Engineer: The target is a response regulator from Lactobacillales, possibly just one domain of it. The site mixes aromatic rings with charged side chains, so a binder must cover greasy surface without stranding polar groups.

Target sequence: MINIFICEDNLIQRTKLETIIQNFLLMEDLEMQIVLSTANPNEILAHLQRHPQSKSIFFLDIDLNHTLNGIQLGAKIRDLCIYSKIIFITTHSELAPLTFKYKVEAMDYIIKDDPTELAVRVKEALIQAKKHYLSEHKEDNTHIRLRVGNQIRLFLLKEIMFIETAPASHKLILHLTNSFIEFYGKITDIEKLSPDFLRVHKSFVANQKNIIQIDTKNRCLTFKNGETCWASVRKLSQLNRTFAEK

Starting binder, a 71-residue miniprotein: DLSPEERYEKERKEIRKHVREDFKDMKKEYREHGDSDEEVKSFSKLMRERFKRRYPDFADDVDEVMDAILR

The predicted pose of the binder on its target:
């Protein structure tokens, strides 16, 4: 599911854009939804803080009558979500060069001077965004994204053995083939990042593809790199069934 | 800024809490599923070895915390 955001301070224009998008989504199976349509750029930023891993498309007006204009909002969105799809819809043809200055890397810049052309350009943007996310979906099946310090880093899924809780509050340890990385996060958020991940214990999320041995007696899992972690009794029966079917 | 001694003591407390919570939860799960004392002992040995390998500077703390729970 791809999430669509709209930021436009004019209610009539915001509603018009909502209608264009919603009508197109009813006609096409793009697996997209409008999750937020607002005049307030801070509502968009707050939503991204709560949901940093969402596949997202942003339709932003530049002139928002707010301390943050749409280009500044786009730059903040890019900083938080490096792969987001950003489309500007505006009356200001002259401001397009600023999107390069602020390194927004917008997917499109649409001028609102023709209602028919606007609808065509918005539909084209949705289709193109779907194509980009389909292409990245193949890569998403091979990588996960984690915030490490102030950066979002990409990790090859096949190199991930398991993730465990660290003694420090809200700190996790990512176990890779030949190394480990500490980072801040909640282990419950980690288990959702890949269908290959299974919460095997309150302290461990395992990459099931990298388990080479299950010791049921000692409730111990061994990974391709020789490291081990524990599994709860309840998860062992699930793992034994899955592991036997391979 | 914490002194080296204060950072050590903070880390020691965090590790002791982590070991205590994890081992208590695993021991409770074994009891609830009716596992034998031999199975608990075997698992406890493996868990102790793993904690000591992960936290070598705190090996005595690991032993102390786990021994207290096994009593």
């Amino acid at each position: 599911m791809i999430n669509i955001f709209i930021c436009e301070d004019n209610l009539i224009q915001r509603t018009k854009l909502e209608t264009i998008i919603q009508n197109f989504l009813l006609m096409e199976d793009l697996e997209m939804q409008i999750v937020l349509s607002t005049a307030n750029p801070n509502e968009i930023l707050a939503h991204l803080q709560r949901h940093p891993q969402s596949k997202s498309i942003f339709f932003l007006d530049i002139d928002l009558n707010h301390t943050l204009n749409g280009i500044q909002l786009g730059a903040k969105i890019r900083d938080l979500c490096i792969y987001s799809k950003i489309i500007f819809i505006t009356t200001h043809s002259e401001l397009a060069p600023l999107t390069f200055k602020y390194k927004v890397e917008a997917m499109d810049y649409i001028i609102k001077d023709d209602p028919t052309e606007l609808a065509v350009r918005v539909k084209e943007a949705l289709i193109q965004a779907k194509k980009h996310y389909l292409s990245e979906h193949k890569e998403d099946n091979t990588h996960i994204r984690l915030r490490v310090g102030n950066q979002i880093r990409l990790f090859l899924l096949k190199e991930i053995m398991f993730i465990e809780t660290a003694p420090a509050s809200h700190k996790l340890i990512l176990h890779l083939t030949n190394s480990f990385i500490e980072f801040y996060g909640k282990i419950t958020d980690i288990e959702k990042l890949s269908p290959d991940f299974l919460r095997v214990h309150k302290s461990f999320v395992a990459n099931q593809k990298n388990i080479i041995q299950i010791d049921t007696k000692n409730r111990c899992l061994t990974f391709k790199n020789g490291e081990t972690c524990w599994a709860s009794v309840r998860k062992l029966s699930q793992l034994n069934r899955t592991f036997a079917e391979k | 800024d914490l002194s080296p001694e204060e950072r050590y003591e903070k880390e020691r407390k965090e590790i002791r809490k982590h070991v205590r919570e994890d081992f208590k939860d695993m021991k409770k799960e074994y009891r609830e599923h009716g596992d034998s004392d031999e199975e608990v002992k075997s698992f406890s040995k493996l868990m102790r070895e793993r904690f000591k390998r992960r936290y070598p500077d705190f090996a005595d703390d690991v032993d102390e915390v786990m021994d207290a729970i096994l009593r």

Analyst: Every structure and binding outcome here is computed, not measured. Residues numbered above 71 are the target's; the others are the binder's.

Engineer: Tyr30, in helix 1, hydrogen-bonds to Arg219 and lies against it, while Arg53, in helix 2, grazes Thr228. Assess whether Y30I+R53Y damages predicted binding.

Analyst: It does; predicted binding suffers. No reliable pose emerges, and neither change can be singled out.

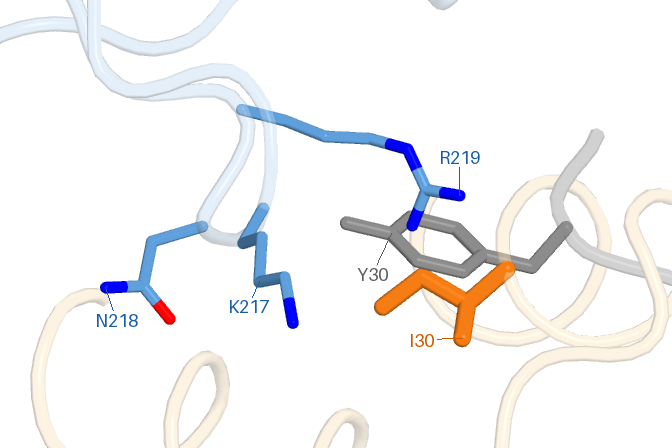
Y30I near Asn218 and Arg219, with the old side chain gray, the new one orange and target residues blue. Each close-up shows one of several predicted models, with close polar atoms joined by dashes; only those that persist from model to model count as bonds in the text.

Engineer: Glu14 rests on Pro167 and Ala168. Glu29 touches Ser232 and Val233 and hydrogen-bonds to the backbone of Val233 and Arg234. Arg54 forms a salt bridge with Glu164. Is E14K+E29T+R54K predicted to be a poorer binder?

Analyst: Yes, it is predicted to be poorer. Its placement is too uncertain to explain why.

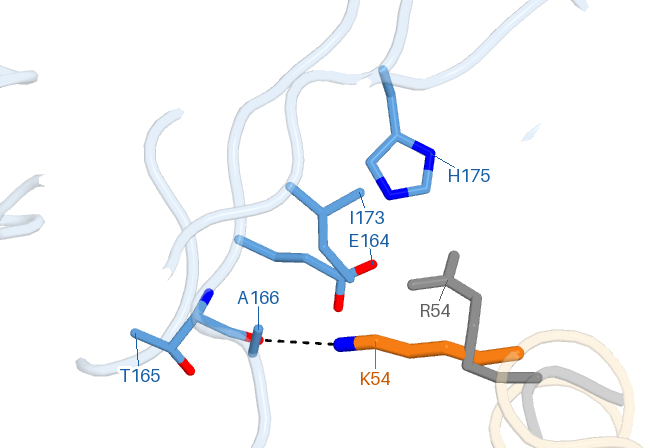
R54K near Glu164, Ile173 and His175.

Engineer: Is weaker binding predicted for E29L alone, at that backbone-binding glutamate?

Analyst: Yes, weaker binding is predicted, with no dependable pose. Leucine's side chain cannot accept hydrogen bonds, which may be what this spot needs.

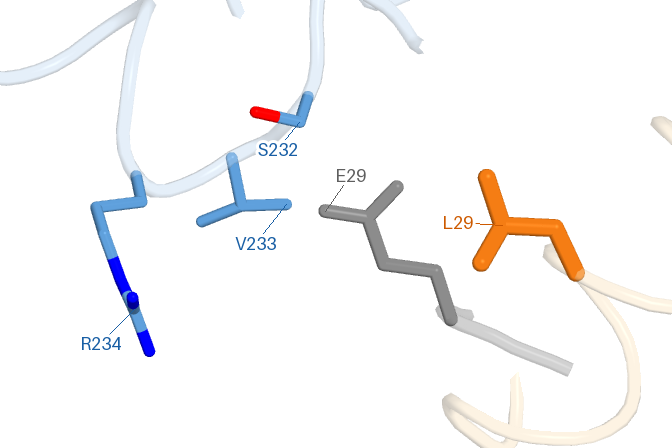
E29L near Ser232, Val233 and Arg234.

Engineer: Asp35, in the loop, pairs with Arg219. Leu46 touches Asn218 and Trp230, Met47 touches Trp230, and Arg54 pairs with Glu164. What is the expected effect of D35S+L46D+M47E+R54P?

Analyst: It is expected to diminish binding, and the geometry is unresolved. Acids beside tryptophan and proline in a helix are both plausible costs. The start remains the working design.

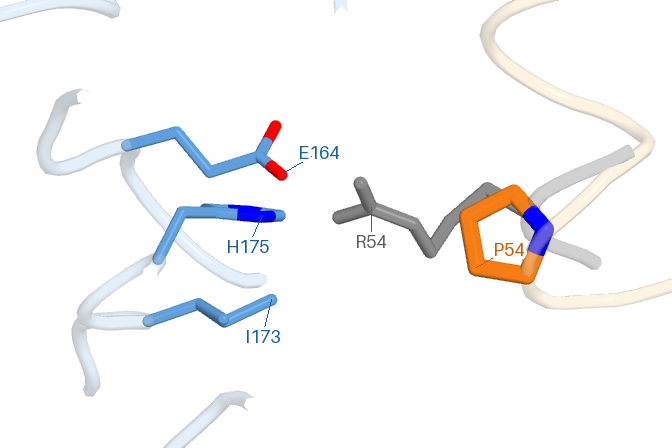
R54P near Glu164, Ile173 and His175, with the variant overlaid on the earlier design's pose.

Engineer: Glu14 and Tyr55 both touch Pro167, Met26 meets His201, and Glu21 has no lasting partner. Does E14Q+E21G+M26Y+Y55A make a weaker binder, as modelled?

Analyst: Yes, weaker by prediction, with no trustworthy pose. Glycine might loosen helix 1 and alanine might uncover Pro167, but the changes cannot be separated.

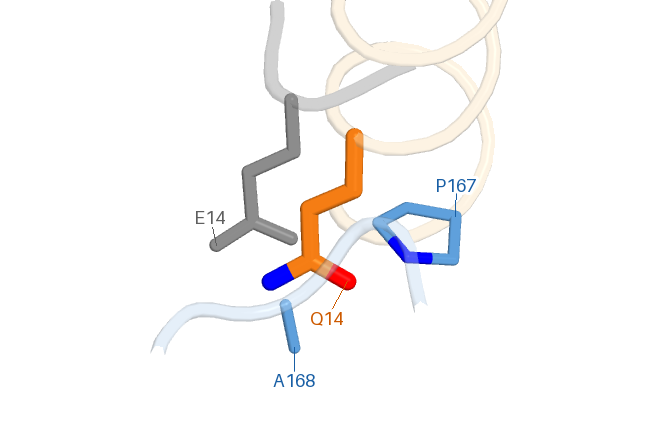
E14Q beside Pro167 and Ala168.

Engineer: How would R54M, which removes the arginine paired with Glu164, change the interaction?

Analyst: It would strengthen it, according to the prediction. Met54 settles against His175. A flexible nonpolar chain probably suits this strand surface better, and Arg50 still partners Glu164. This becomes the working design.

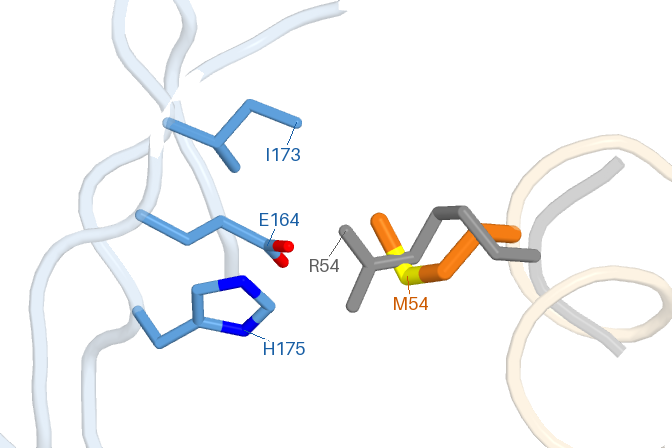
R54M near Glu164, Ile173 and His175.

Engineer: Glu14 lies on Pro167 and Ala168, and Leu46 on Asn218. Assess whether E14D+L46R damages predicted binding.

Analyst: It doesn't; predicted binding is about level. Asp14 keeps the same neighbors. Arg46 hydrogen-bonds to Asn218 while Ser42 stops doing so, perhaps an even trade. Neither change is kept.

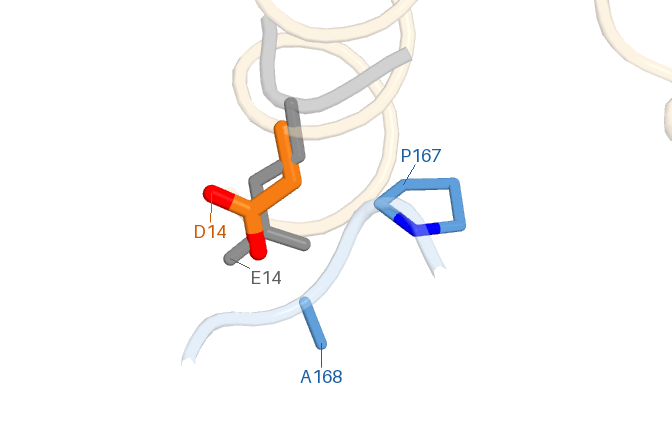
E14D beside Pro167 and Ala168.

Engineer: Glu21 only brushes Lys202. Arg50 pairs with Glu164, lies against Phe204 and Trp230, and hydrogen-bonds to the Thr228 backbone. Is E21M+R50E predicted to be a poorer binder?

Analyst: Yes, far poorer in the model, with no credible pose. The likelier cause is the charge reversal, which would set Glu50 against Glu164, though it is not isolated.

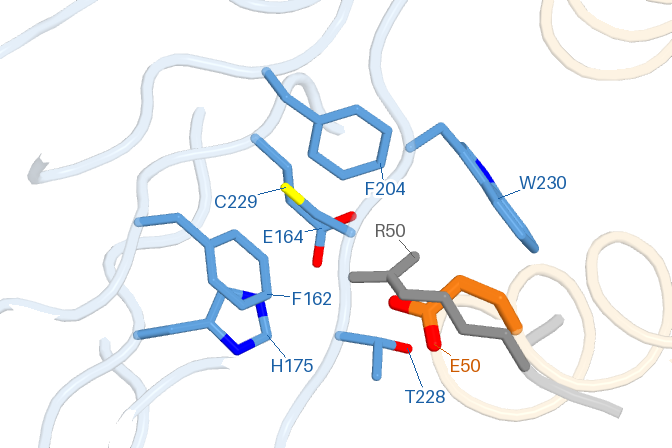
R50E near Glu164, Phe204, Thr228 and Trp230.

Engineer: Glu29 touches Ser232 and bonds to the Val233 backbone, and Tyr30 leans on Arg219. Is weaker binding expected from E29D+Y30F?

Analyst: No; much better binding is expected. Asp29 keeps those contacts and adds a salt bridge to Arg219, which Phe30 still covers. Asp25 trades Lys202 for a hydrogen bond to His201, and Ser42 releases Asn218. An acid and a ring together may suit Arg219, although the credit cannot be divided. Both join the working design.

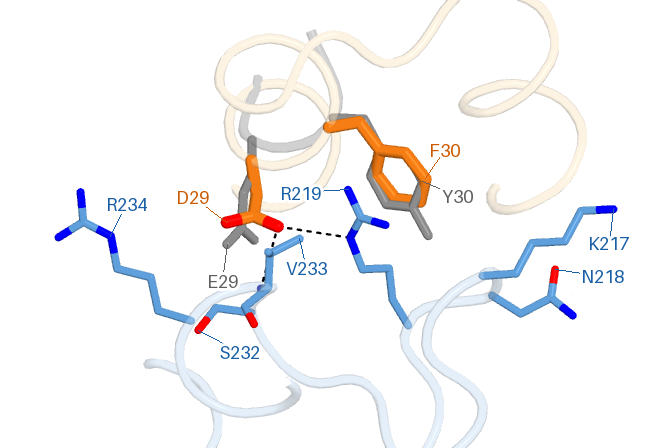
E29D+Y30F near Arg219, Ser232 and Val233.

Engineer: His18 touches Thr165 and Pro167, Phe30 covers Arg219, and Phe51 meets Trp230. Arg50 holds Glu164 and the Thr228 backbone amid the target's rings. What should I expect from H18Y+F30M+R50K+F51V?

Analyst: Expect sharply diminished binding. Tyr18 gains a hydrogen bond to the Thr165 backbone, and Met30 stays on Arg219. Lys50 keeps Glu164 but drops the backbone bond, Val51 falls short of the target, and Asp25 loses His201. Reduced aromatic cover may contribute, but no single cause is established.

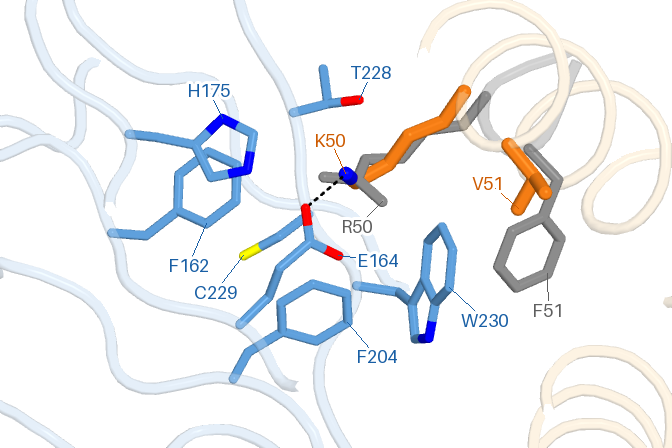
R50K+F51V near Glu164, Phe204 and Trp230.

Engineer: Phe43 and Phe51 both press on Trp230, and Glu14 on Pro167 and Ala168. Does E14Q+F43M+F51Y make a weaker binder, as modelled?

Analyst: Yes, much weaker by prediction. Gln14 and Met43 retain their partners, but Tyr51 hardly reaches Trp230. Asp22 loses its hydrogen bond to Ser203, and Asp25 moves from His201 to Lys202, suggesting that helix 1 sits less well.

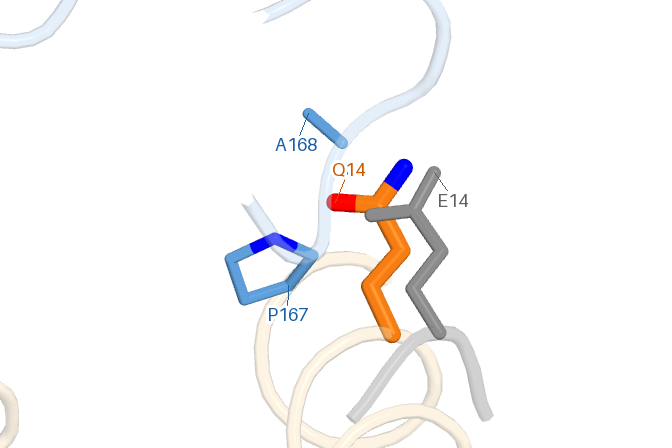
E14Q beside Pro167 and Ala168.

Engineer: Met26 nestles among His201, Arg219 and Trp230. How would M26F change the interaction?

Analyst: It would weaken it greatly in the model. Phe26 touches His201 and Trp230 but not Arg219, while Asp29 loses Ser232 and its bond to Val233. With these neighbors, the rigid ring seems to displace helix 1.

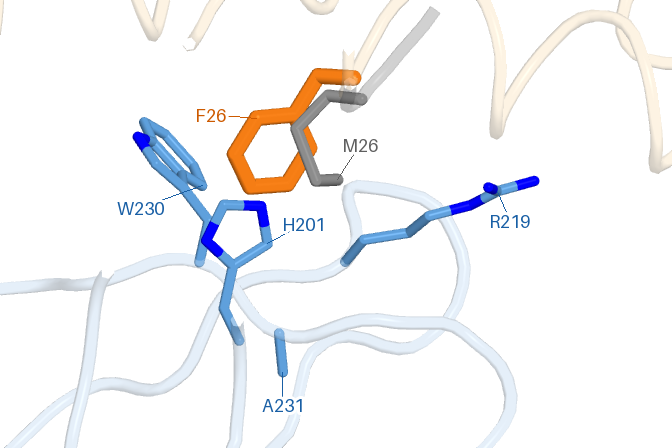
M26F near His201, Arg219 and Trp230.

Engineer: Assess whether E14D+M26Q+F51Y damages predicted binding. It replaces that same methionine, the glutamate on Pro167 and Ala168, and the phenylalanine on Trp230.

Analyst: It does; predicted binding suffers badly. Gln26 hydrogen-bonds to His201 but leaves Arg219, Asp14 loses Ala168, and Tyr51 only skims Trp230. Asp22 and Asp25 also lose hydrogen bonds. A polar amide may be costly in this largely aromatic hollow.

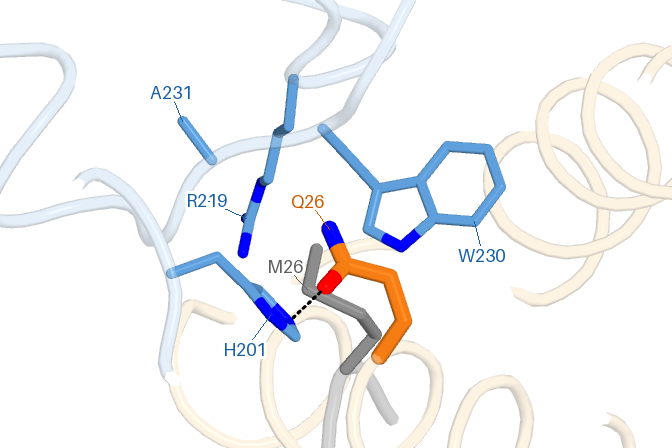
M26Q near His201, Arg219 and Trp230.

Engineer: Asp22 hydrogen-bonds to Ser203, Met26 occupies that hollow, and Arg50 spans Glu164, Phe162, Phe204, Thr228 and Trp230. Is D22L+M26F+R50K predicted to be a poorer binder?

Analyst: No, it is predicted to be better. Leu22 and Phe26 both reach Phe204 and Trp230, and Phe26 also touches His201 and Ala231. Lys50 keeps Glu164 and Trp230 but vacates Phe204. Phe51 and Met54 slip off Trp230 and His175. Since M26F alone fares badly, its companions presumably make room for the ring or complete a nonpolar cluster with it. All three enter the working design.

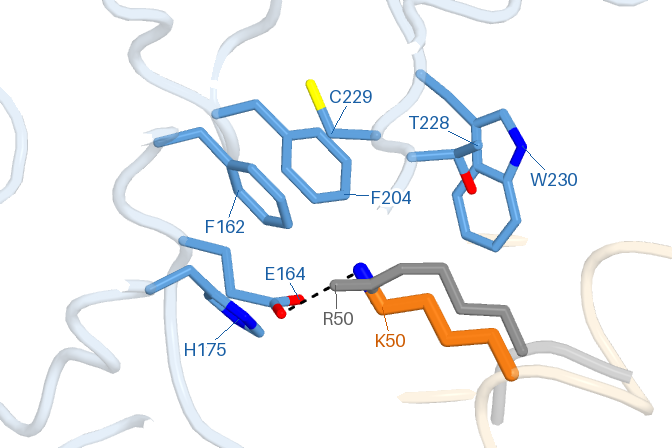
R50K near Glu164, Phe204 and Trp230.

Engineer: Glu14 still lies on Pro167 and Ala168, Asp35 pairs with Arg219, Phe43 touches Trp230, and Phe51 now lacks a steady partner. Is weaker binding predicted for E14Q+D35Q+F43M+F51Y?

Analyst: No; better binding is predicted. Gln14 keeps its contacts, and Gln35 hydrogen-bonds to Arg219 and the Lys217 backbone. Met43 stays on Trp230 while its backbone bonds to Asn218, and Tyr51 hydrogen-bonds to Glu164. His18 and Ser42 gain bonds to Thr165 and Asn218. Three of these changes fared badly together earlier, so the difference may lie in Gln35, the remodelled surroundings, or both; Phe51 has no Trp230 contact left to lose. All four are kept.

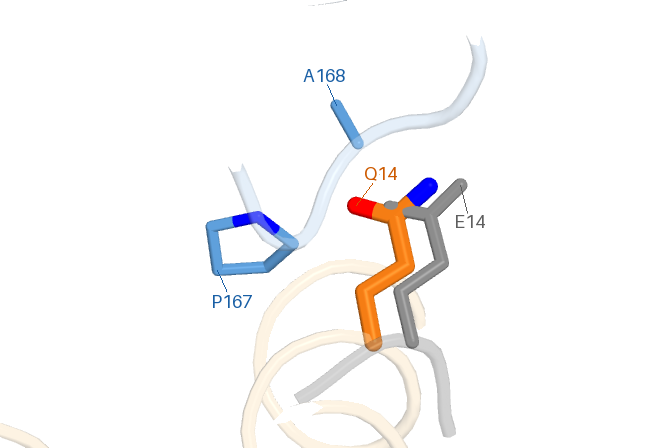
E14Q beside Pro167 and Ala168.

Engineer: Which design is best overall?

Analyst: That variant, which has a confidently modelled interface and is predicted to bind far better than the start. It carries E14Q+D22L+M26F+E29D+Y30F+D35Q+F43M+R50K+F51Y+R54M.

Final sequence: DLSPEERYEKERKQIRKHVRELFKDFKKDFREHGQSDEEVKSMSKLMREKYKRMYPDFADDVDEVMDAILR

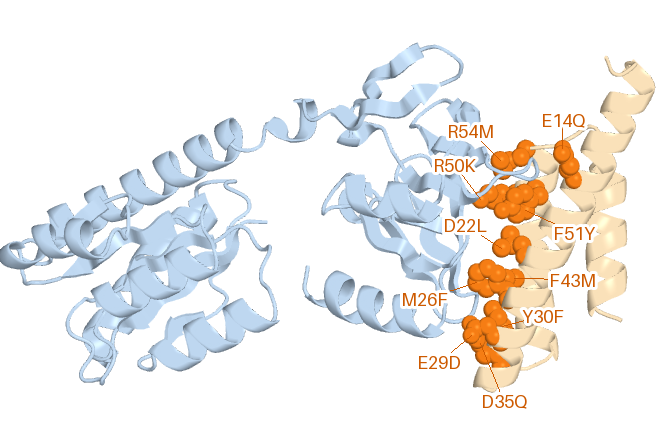
The whole final complex, with the target pale blue, the binder pale orange and side chains that differ from the start as orange spheres.

Engineer: What does this target want from a binder?

Analyst: The predictions favor nonpolar cover for Phe204 and Trp230, supplied by Leu22, Phe26, Met43 and Met47, with methionine at 54 lying across Ile173, His175 and Phe180. Around that, they favor a short acid at 29 for Arg219 and the Val233 backbone, a ring at 30 against Arg219, and a positive charge at 50 for Glu164. Gln35 and Tyr51 add hydrogen bonds in the final setting, while His18 and Tyr55 cover Pro167.

They argue against leucine at 29 and, less directly, against acids at 46, 47 or 50 and glutamine at 26. Avoid installing Phe26 or Tyr51 without regard to their neighbors, because each appears in a favored design only once the surrounding side chains have changed.